# Fitting an antibody around a methionine on a DUF2073 domain

A methionine sits on one of the helices of an archaeal DUF2073 domain-containing protein, and side chains from both halves of our starting antibody Fv gather around it. That protein is the target, and the site runs from its helix across neighbouring loops and strands. Every structure and binding outcome here is a computational prediction, and none comes from an assay.

The target sequence: MKIEIISEKVTRRLSSSDKVRMIIERVKGKSILVLEERLRPEEQAELIKETMLEIDFRDFNGIEVVTLNGEKKGGKITVVAPSDIVEVTREGDMISLMYVAGCIK

The starting antibody: VH: QVQLQESGPGLVKPSQTLSLSCTVSGGSISDSDYYWSWIRQYPGKGLEWIGYIRDRRRIKYNPSLKSRITISQHTSENQFSLKLNSVTVADTAVYYCARLNSESGKSLDFGIWGQGTMVTVSS VL: QSVLTQPPSASGSPGQSVTISCTGTSSDNGEIVGVSWYQHHPGKAPKLIISEASKRPSGVPDRFSGSKSGNTASLTVSGLQAEDEAEYYCSSFDFKGGAVFGGGTKLTVL

Here is the predicted structure of the unmutated complex.
């Protein structure tokens, strides 16, 4: 399992569809993604739809998505993780990640 | 035209297993463009999604019911089924089967519903 | 998990417009996604009337319209007719791939 931090410079060059596909492929590959942006509403909608198309009872059972809002310009961070491996929670200005029991091998 | 029809007992005793079937006509249960879904409506209340299935690997359950649900496909009968274990009076509802459109490039919605079947859980 | 809040009732006179709201509970992402609206007359199957927040399926009258802003979706029924008296449910999908329905709104035509 990897944690991948992807700069806004990289994601800005992607179309919305390519961004969503990249997110799904990496999270299916058991990466936790940290993006330096908030996903746009249409990207969130497409991400849910593509997640449902990729459901696999044994390997991929959806995603966790949590965003920290920066109150200044910039500073938005979105964390995306496989929901059957990692629980992602927000506590004020902090995001916590915790393994789901029994999923590590 | 694709049609869905629920079938099963109207009365189930507490602690028993509720078993329902949904028969698909005018289409195939094996069509990979769709998820086959169960949804229920409590008396005088709203709708609750139970789960959906596309195939043996692509199954999703409502987390609040997950430990009690089994949804299965029966391809030879062109049906899918719901089993809900350990029922209580709180499981009294009208149960619907519905087709969830999951085709790439199309809307994600429950476009086709069965007429529903009333299930009462009572001693 | 996600909850969608609708007013329990709404009413209007024939020919008027009525708007029904659907609001997601607090979400870390501030959006509701995959919004659909269903019309349900007692004793019948629910019927899809709005998909993707604002699209009307074939056969749905154009007096039904939908919109979304942030965490709130709206269904507007204009030119209200007696046959519009029904329950109306919104739905959305969460990132885990599950569906969520609102509590429903009983629309009364006066």
């Amino acid at each position: 399992m990897k944690i991948e931090i992807i700069s806004e410079k990289v994601t800005r060059r992607l179309s919305s569809s390519d961004k969503v596909r990249m997110i799904i492929e990496r999270v299916k590959g058991k990466s936790i993604l940290v993006l330096e942006e908030r996903l746009r509403p249409e990207e969130q909608a497409e991400l849910i739809k593509e997640t449902m198309l990729e459901i696999d009872f044994r390997d991929f059972n959806g995603i966790e998505v949590v965003t920290l809002n920066g109150e200044k310009k910039g500073g938005k961070i979105t964390v995306v993780a496989p929901s059957d491996i990692v629980e992602v929670t927000r506590e004020g200005d902090m995001i916590s990640l915790m393994y789901v029991a029994g999923c590590i091998k | 035209q694709v049609q869905l029809q629920e079938s099963g007992p109207g009365l189930v005793k507490p602690s028993q297993t509720l078993s329902l079937s949904c028969t698909v006509s005018g289409g195939s249960i094996s069509d990979s463009d769709y998820y086959w879904s169960w949804i229920r409506q409590y008396p005088g209340k709203g709708l609750e999604w139970i789960g959906y299935i596309r195939d043996r690997r692509r199954i999703k359950y409502n987390p609040s019911l997950k430990s009690r649900i089994t949804i299965s496909q029966h391809t030879s009968e062109n049906q899918f089924s719901l089993k809900l274990n350990s029922v209580t009076v709180a499981d009294t509802a009208v149960y619907y089967c519905a087709r969830l459109n999951s085709e790439s490039g199309k809307s994600l919605d429950f476009g086709i519903w069965g007429q529903g079947t009333m299930v009462t859980v009572s001693s | 998990q996600s909850v969608l809040t609708q007013p329990p009732s709404a009413s209007g006179s024939p020919g008027q417009s009525v708007t029904i709201s659907c609001t997601g509970t607090s979400s870390d992402n501030g959006e509701i996604v995959g919004v659909s609206w269903y019309q349900h007359h007692p004793g019948k199957a629910p019927k899809l009337i709005i998909s993707e927040a604002s699209k009307r399926p074939s056969g749905v009258p154009d007096r039904f319209s939908g919109s979304k802003s942030g965490n709130t979706a709206s269904l507007t029924v204009s030119g209200l007719q007696a046959e519009d008296e029904a329950e109306y449910y919104c739905s959305s999908f969460d990132f885990k791939g599950g569906a969520v329905f609102g509590g429903g709104t009983k629309l009364t035509v006066l």

Numbering is sequential along each chain. Antibody residues and swaps carry VH or VL, and unmarked residues, such as that methionine, M52, belong to the target. Each candidate is made from the best design so far and compared with it.

## The flanking loops and strands

Is VH R57L + VH K106R + VL D28P a stronger or weaker binder than the starting design? VH R57 forms a salt bridge with D56 and a backbone hydrogen bond with F57. The backbone of VH K106 bonds to K49, and VL D28 rests on V66.

Neither: it is predicted to be about on par, so the start stands. The leucine gives up the salt bridge but keeps the backbone bond, the arginine only grazes K49, and the proline still rests on V66. The salt bridge may matter little.

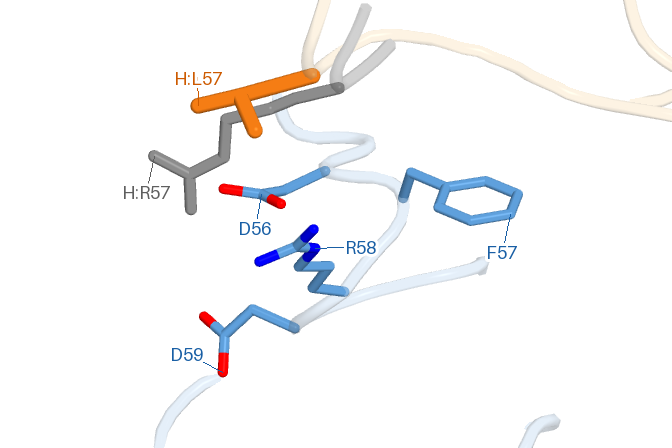
VH R57L beside D56, F57, R58 and D59, with the old side chain gray, the new one orange and the target blue. Here and below, any dashes link polar atoms that lie close in one sampled model; the text goes by what most predictions agree on, which may be fewer bonds.

Does VL N29L + VL G97Y favour or disfavour binding? VL N29 hydrogen-bonds to R38 and the backbone of V65, while VL G97 just brushes M52.

It disfavours predicted binding and is dropped. The leucine only skims Q44, the tyrosine finds no steady partner, and bonds to N61, I63 and E64 disappear elsewhere. Losing a polar side chain at VL 29 could be responsible, as could adding bulk at VL 97.

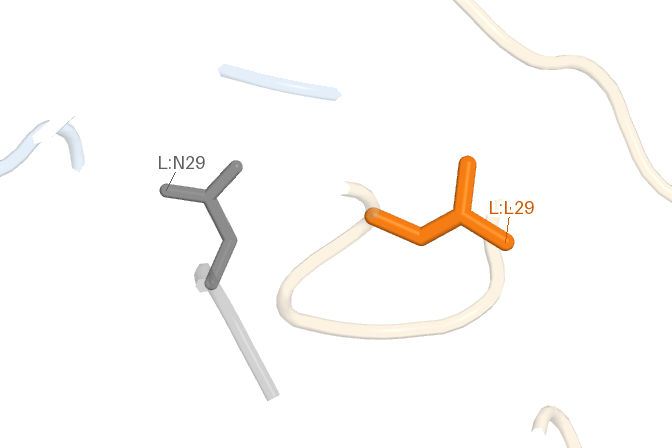
VL N29L, with the old binder laid onto the new pose and no target residue near enough to draw.

Does binding survive VH R57G + VL D28K intact? These replace the arginine paired with D56 and the aspartate lying against V66.

Yes, predicted binding is about the same, and we keep the start. Glycine preserves the backbone bond to F57. The lysine stays on V66, pairs with E64 and bonds to the backbone of V88, while VL E31 picks up R38. Either these contacts add little or they offset the missing arginine.

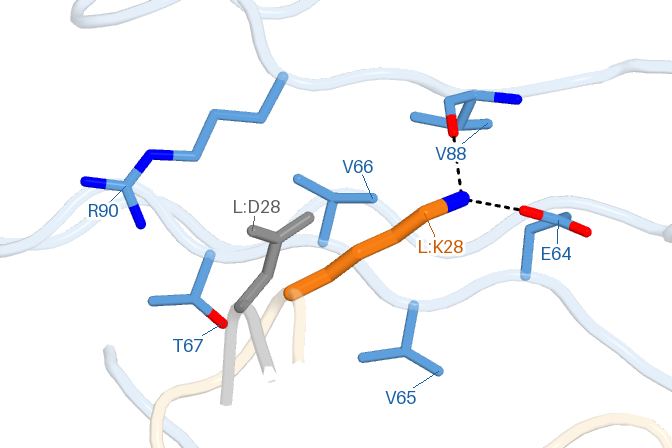
VL D28K with E64, V65, V66, T67, V88 and R90.

Is VH K60T + VH S102Y a neutral change? VH K60 hydrogen-bonds to N61, and VH S102 makes only glancing contact with L53.

Yes, it is computed to be neutral and is not adopted. The tyrosine lies across K49, M52 and L53 and bonds to the helix backbone. The shorter threonine loses N61, however, and VL contacts with P41 and I63 lapse. Gains and losses plausibly cancel.

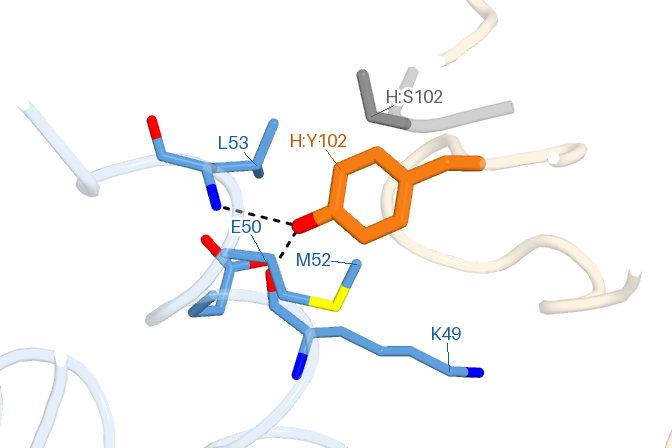
VH S102Y with K49, E50, M52 and L53.

## The helix face and the loops over it

Is VL V33G + VL F95L + VL G97D bad news for binding? VL V33 covers Q44, A45 and I48. VL F95 nestles among Q44, L47, I48, I63 and V65 and bonds to the backbone of I63. VL G97 lies at the edge of M52.

Yes, the prediction is far worse, and the candidate is discarded. No reliable pose emerges, so there are no new contacts to read. Shrinking two hydrophobic side chains while placing a charge near methionine is a plausible cause.

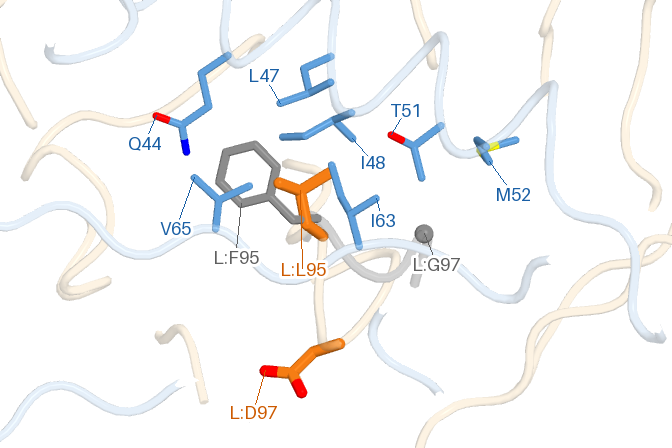
VL F95L + VL G97D with Q44, L47, I48, T51, M52, I63 and V65.

Could VH G105S + VH K106R + VL F95L cost the binder some grip? VH G105 has no steady contact, VH K106 holds K49 through its backbone, and VL F95 lies between helix and strand.

Yes, the modelled grip loosens, and the start remains best. The serine takes over the bond to K49. The leucine keeps Q44, I48 and V65 but loses L47 and I63, and extra VH packing on M52 and I55 comes with losses at N61, V66 and P41. Since VH K106R appeared in a neutral candidate, the missing aromatic ring is a reasonable suspect.

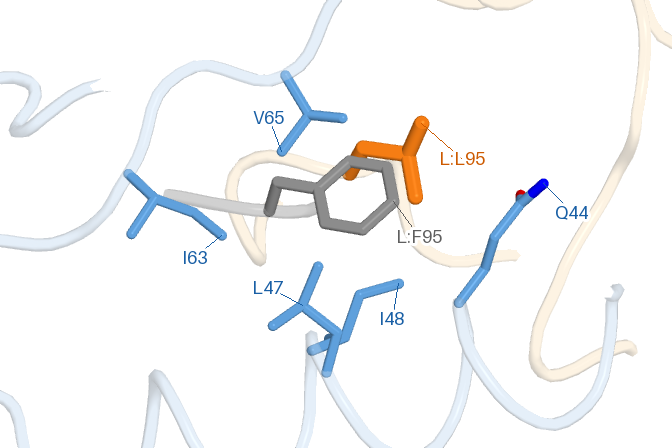
VL F95L with Q44, L47, I48, I63 and V65.

Is VH R57K + VH I59P + VH L100F a stronger or weaker binder? VH R57 engages D56 and F57, VH I59 grazes I55, F57 and N61, and VH L100 grazes M52.

It is predicted to be much weaker, with no trustworthy pose, and is set aside. Earlier candidates tolerated bigger changes at VH 57, which points toward the other swaps. Proline may distort CDR-H2, or phenylalanine may crowd the space near M52.

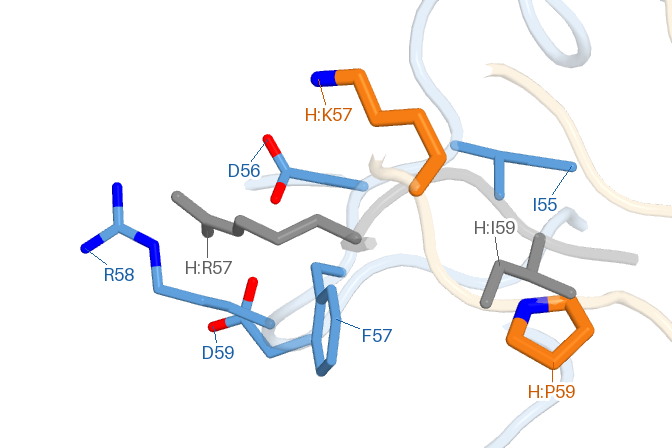
VH R57K + VH I59P with I55, D56, F57, R58 and D59.

Does VH S107R + VL G97Q favour or disfavour binding? VH S107 has no steady target contact, and VL G97 hardly reaches M52.

It strongly disfavours computed binding and goes no further. Again the pose is too uncertain to interpret. Every candidate replacing VL G97 has fared worse, hinting that the loop needs glycine's small size or flexibility, though other swaps always came along.

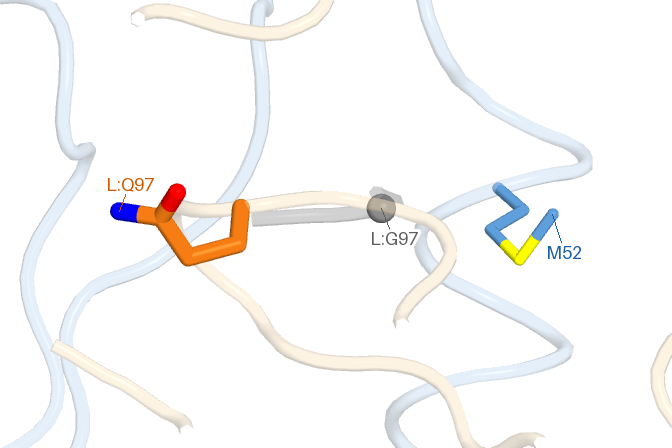
VL G97Q near M52, with the variant laid onto the earlier design's pose.

## The light chain between R38 and R90

Does binding survive VL G30R + VL E31D intact? VL G30 brushes R38, and VL E31 leans on P41 and Q44.

Yes, and it is predicted to improve, making this the best design so far. The aspartate forms a salt bridge with R38 and hydrogen-bonds to Q44, while the arginine only skims both. VL D28 and VL N29 gain bonds to the backbone of T67, although VL V33 loses I48 and VL F95 loses its backbone bond. The shorter acid probably positions its charge better, but the arginine could help by reshaping the loop.

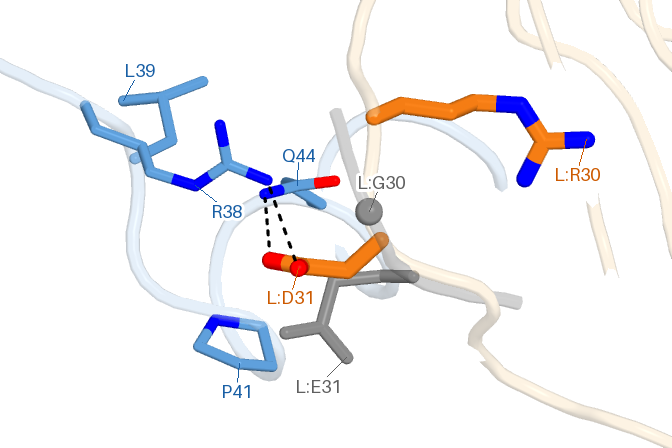
VL G30R + VL E31D with R38, L39, P41 and Q44.

Is VH R57G + VL N29G a neutral change? VH R57 still pairs with D56. VL N29 now bonds to R38 and the backbone of T67, and rests against R90.

No, it is predicted to be detrimental and is dropped. The glycines keep their backbone bonds to F57 and R38, but the contacts with D56, T67 and R90 go. VH R57G was tolerated in another pairing, so the asparagine is the likelier loss.

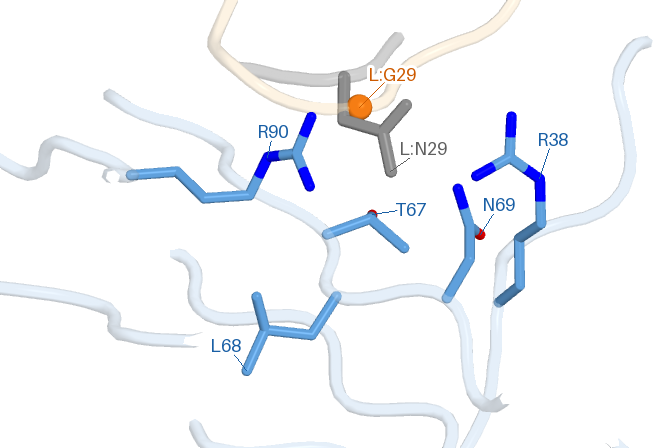
VL N29G with R38, T67, L68, N69 and R90.

Is VL N29D + VL D94P + VL K96Q bad news for binding? VL N29 links R38, T67 and R90, and VL D94 grazes I48. VL K96 pairs with E64 and touches S83.

Yes, modelled binding weakens, so none is kept. The aspartate gains a salt bridge with R90 and a bond to N69 but loses T67. The glutamine hydrogen-bonds to E64 and I63, the proline still grazes I48, and VL D31 loses part of its hold on Q44. Aspartate lacks asparagine's side-chain hydrogen donor, which may explain the loss of T67, though proline could also disturb CDR-L3.

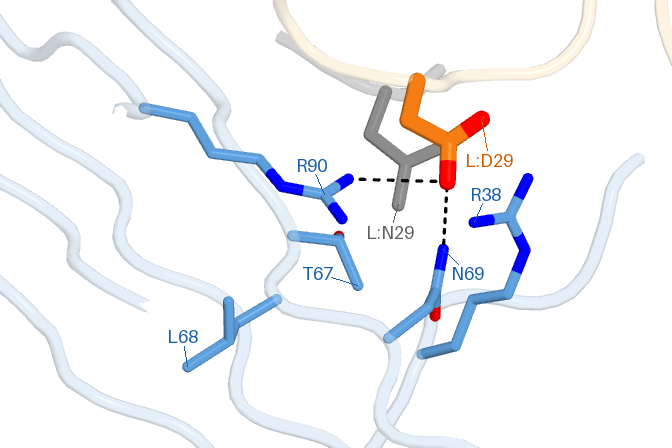
VL N29D with R38, T67, L68, N69 and R90.

Could VH R57N + VL F95Y + VL K96Q cost the binder some grip? VH R57 and VL K96 supply the salt bridges to D56 and E64, and VL F95 sits in the hydrophobic patch around L47 and V65.

No, the predicted grip stays about as before, and the best design so far stands. The pose shifts: the asparagine has no steady contact, VH K60 leaves N61, and VH R58 settles on L53. The glutamine bonds to the backbone of I63. Tyrosine retains L47, I48, I63 and V65, suggesting that either aromatic ring suits this patch.

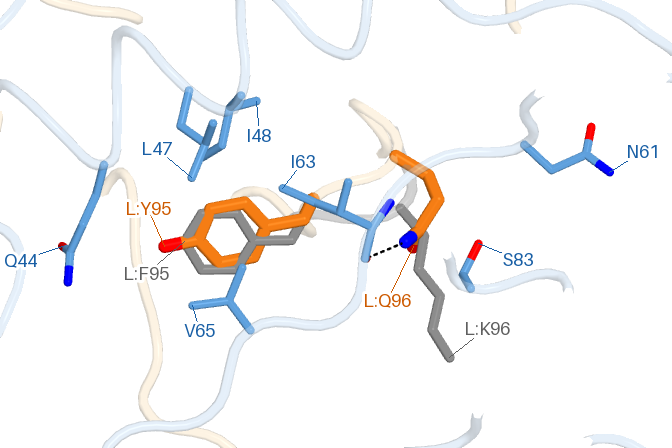
VL F95Y + VL K96Q with Q44, L47, I48, N61, I63, V65 and S83.

Is VH R58Y + VL D28E a stronger or weaker binder? VH R58 now only brushes L53 and I55, while VL D28 rests on V66 and shares a backbone bond with T67.

It is computed to be weaker and is rejected. The tyrosine lies on I55 and D56, but neighbouring VH R57 loses its bond to F57. The glutamate only skims the strand from V65 to T67. Both flanks seem less well seated, and either swap could be responsible.

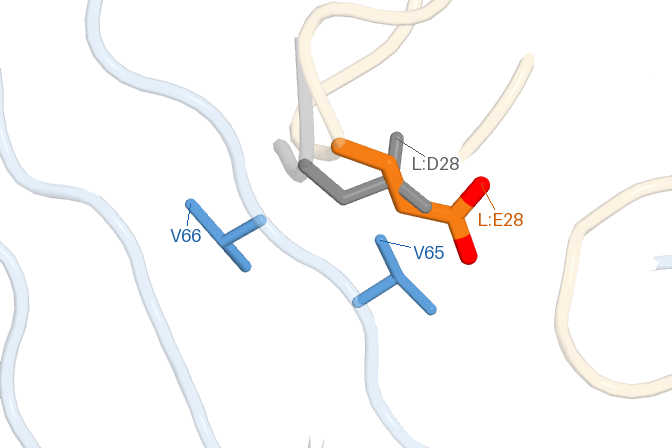
VL D28E with V65 and V66.

Does VL N29G + VL D31I favour or disfavour binding? VL N29 holds R38, T67 and R90, and VL D31 bonds to R38 and Q44.

It heavily disfavours predicted binding and is discarded. The glycine has no steady contact, and isoleucine touches P41 and Q44 without any polar bonds. VL D28 also loses T67. The drop exceeds that of the earlier VL N29G candidate, suggesting that hydrophobic packing cannot stand in for the aspartate.

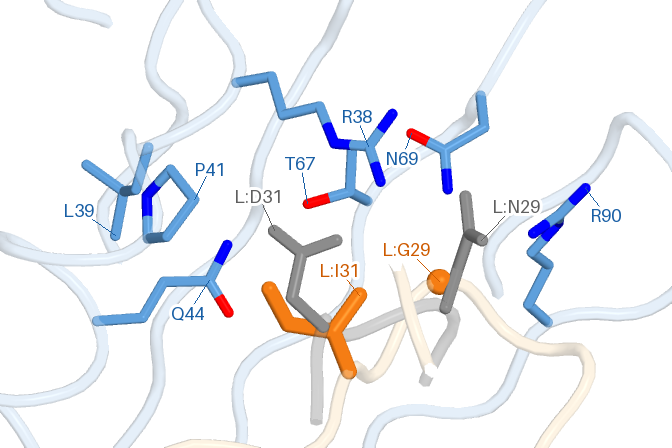
VL N29G + VL D31I with R38, L39, P41, Q44, T67, N69 and R90.

## Around I48 and M52

Does binding survive VH R58K + VH L108F + VL D94E intact? VH R58 lightly touches L53 and I55, VH L108 lies on K49 and M52, and VL D94 grazes I48.

Yes, and the predicted gain is large, so all are carried forward. The phenylalanine extends the packing to L53, the lysine bonds to that residue's backbone, and the glutamate still only grazes I48. VL contacts with N69, P41 and I63 also appear. A broad ring plausibly suits the surface around methionine, but no swap can be credited alone.

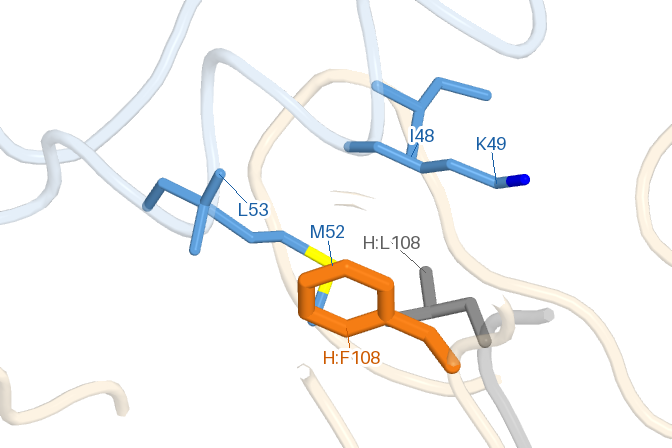
VH L108F with I48, K49, M52 and L53.

Is VH Y35F + VL G34L a neutral change? VH Y35 hydrogen-bonds to the backbone of M52, and VL G34 has no steady contact.

No, it is predicted to be beneficial and becomes the best design so far. Phenylalanine gives up the hydrogen bond and lies against M52 and L53, while leucine covers A45, I48 and K49. Further bonds form to R38 and R90, although VH K106 and VL E52 lose their polar links to K49. Fuller hydrophobic coverage of the helix likely outweighs those losses.

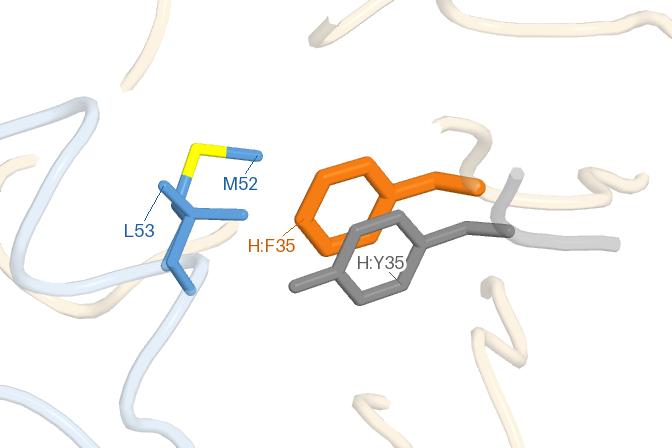
VH Y35F with M52 and L53.

Is VH I59Y + VL F95I bad news for binding? VH I59 brushes I55 and F57. VL F95 fills its patch and is once more bonded to the backbone of I63.

Yes, computed binding weakens, and neither swap is kept. The tyrosine settles on F57. Isoleucine keeps the hydrophobic partners but loses Q44 and the backbone bond, and CDR-L1 loses bonds to R38 and R90. As with leucine earlier, an aliphatic side chain may fill the patch less well than a ring.

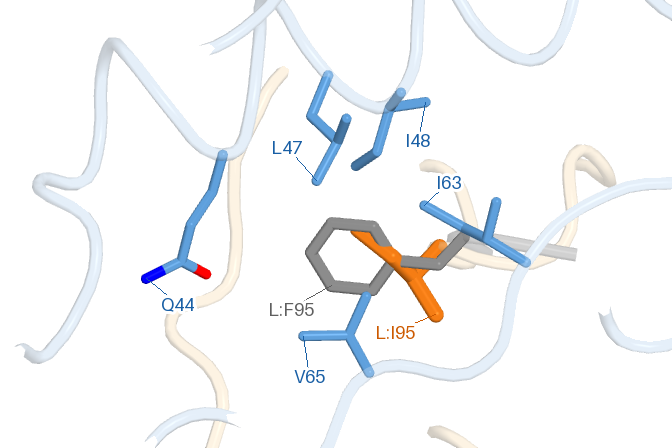
VL F95I with Q44, L47, I48, I63 and V65.

## What this target wants

The overall best design carries VH Y35F + VH R58K + VH L108F + VL G30R + VL E31D + VL G34L + VL D94E. It is predicted to bind far better than the start, with a confidently modelled interface.

Its sequence: VH: QVQLQESGPGLVKPSQTLSLSCTVSGGSISDSDYFWSWIRQYPGKGLEWIGYIRDRRKIKYNPSLKSRITISQHTSENQFSLKLNSVTVADTAVYYCARLNSESGKSFDFGIWGQGTMVTVSS VL: QSVLTQPPSASGSPGQSVTISCTGTSSDNRDIVLVSWYQHHPGKAPKLIISEASKRPSGVPDRFSGSKSGNTASLTVSGLQAEDEAEYYCSSFEFKGGAVFGGGTKLTVL

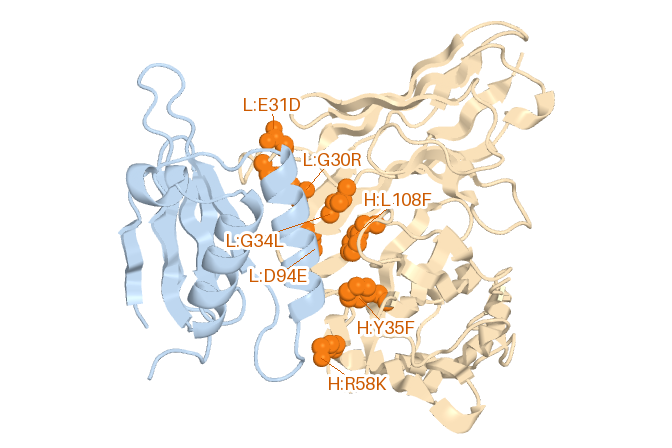
The final complex, with the target pale blue, the binder pale orange and side chains that differ from the start as orange spheres.

The predictions favour hydrophobic cover along the helix. Aromatic rings at VH 35, VH 52, VH 108 and VL 93 surround M52, while VL V33 and VL L34 cover the stretch from P41 to K49. The patch formed by L47, I48, I63 and V65 appears to prefer phenylalanine or tyrosine at VL 95.

Beside the helix, they favour short polar side chains: aspartate at VL 31 for R38 and Q44, and asparagine at VL 29 for R38, T67 and N69. The salt bridges to D56 and E64 look more negotiable.

The changes to avoid, judging from candidates that always combined swaps, are replacing VL N29 or VL G97, putting an aliphatic residue at VL 31 or VL 95, and introducing proline or tyrosine at VH 59.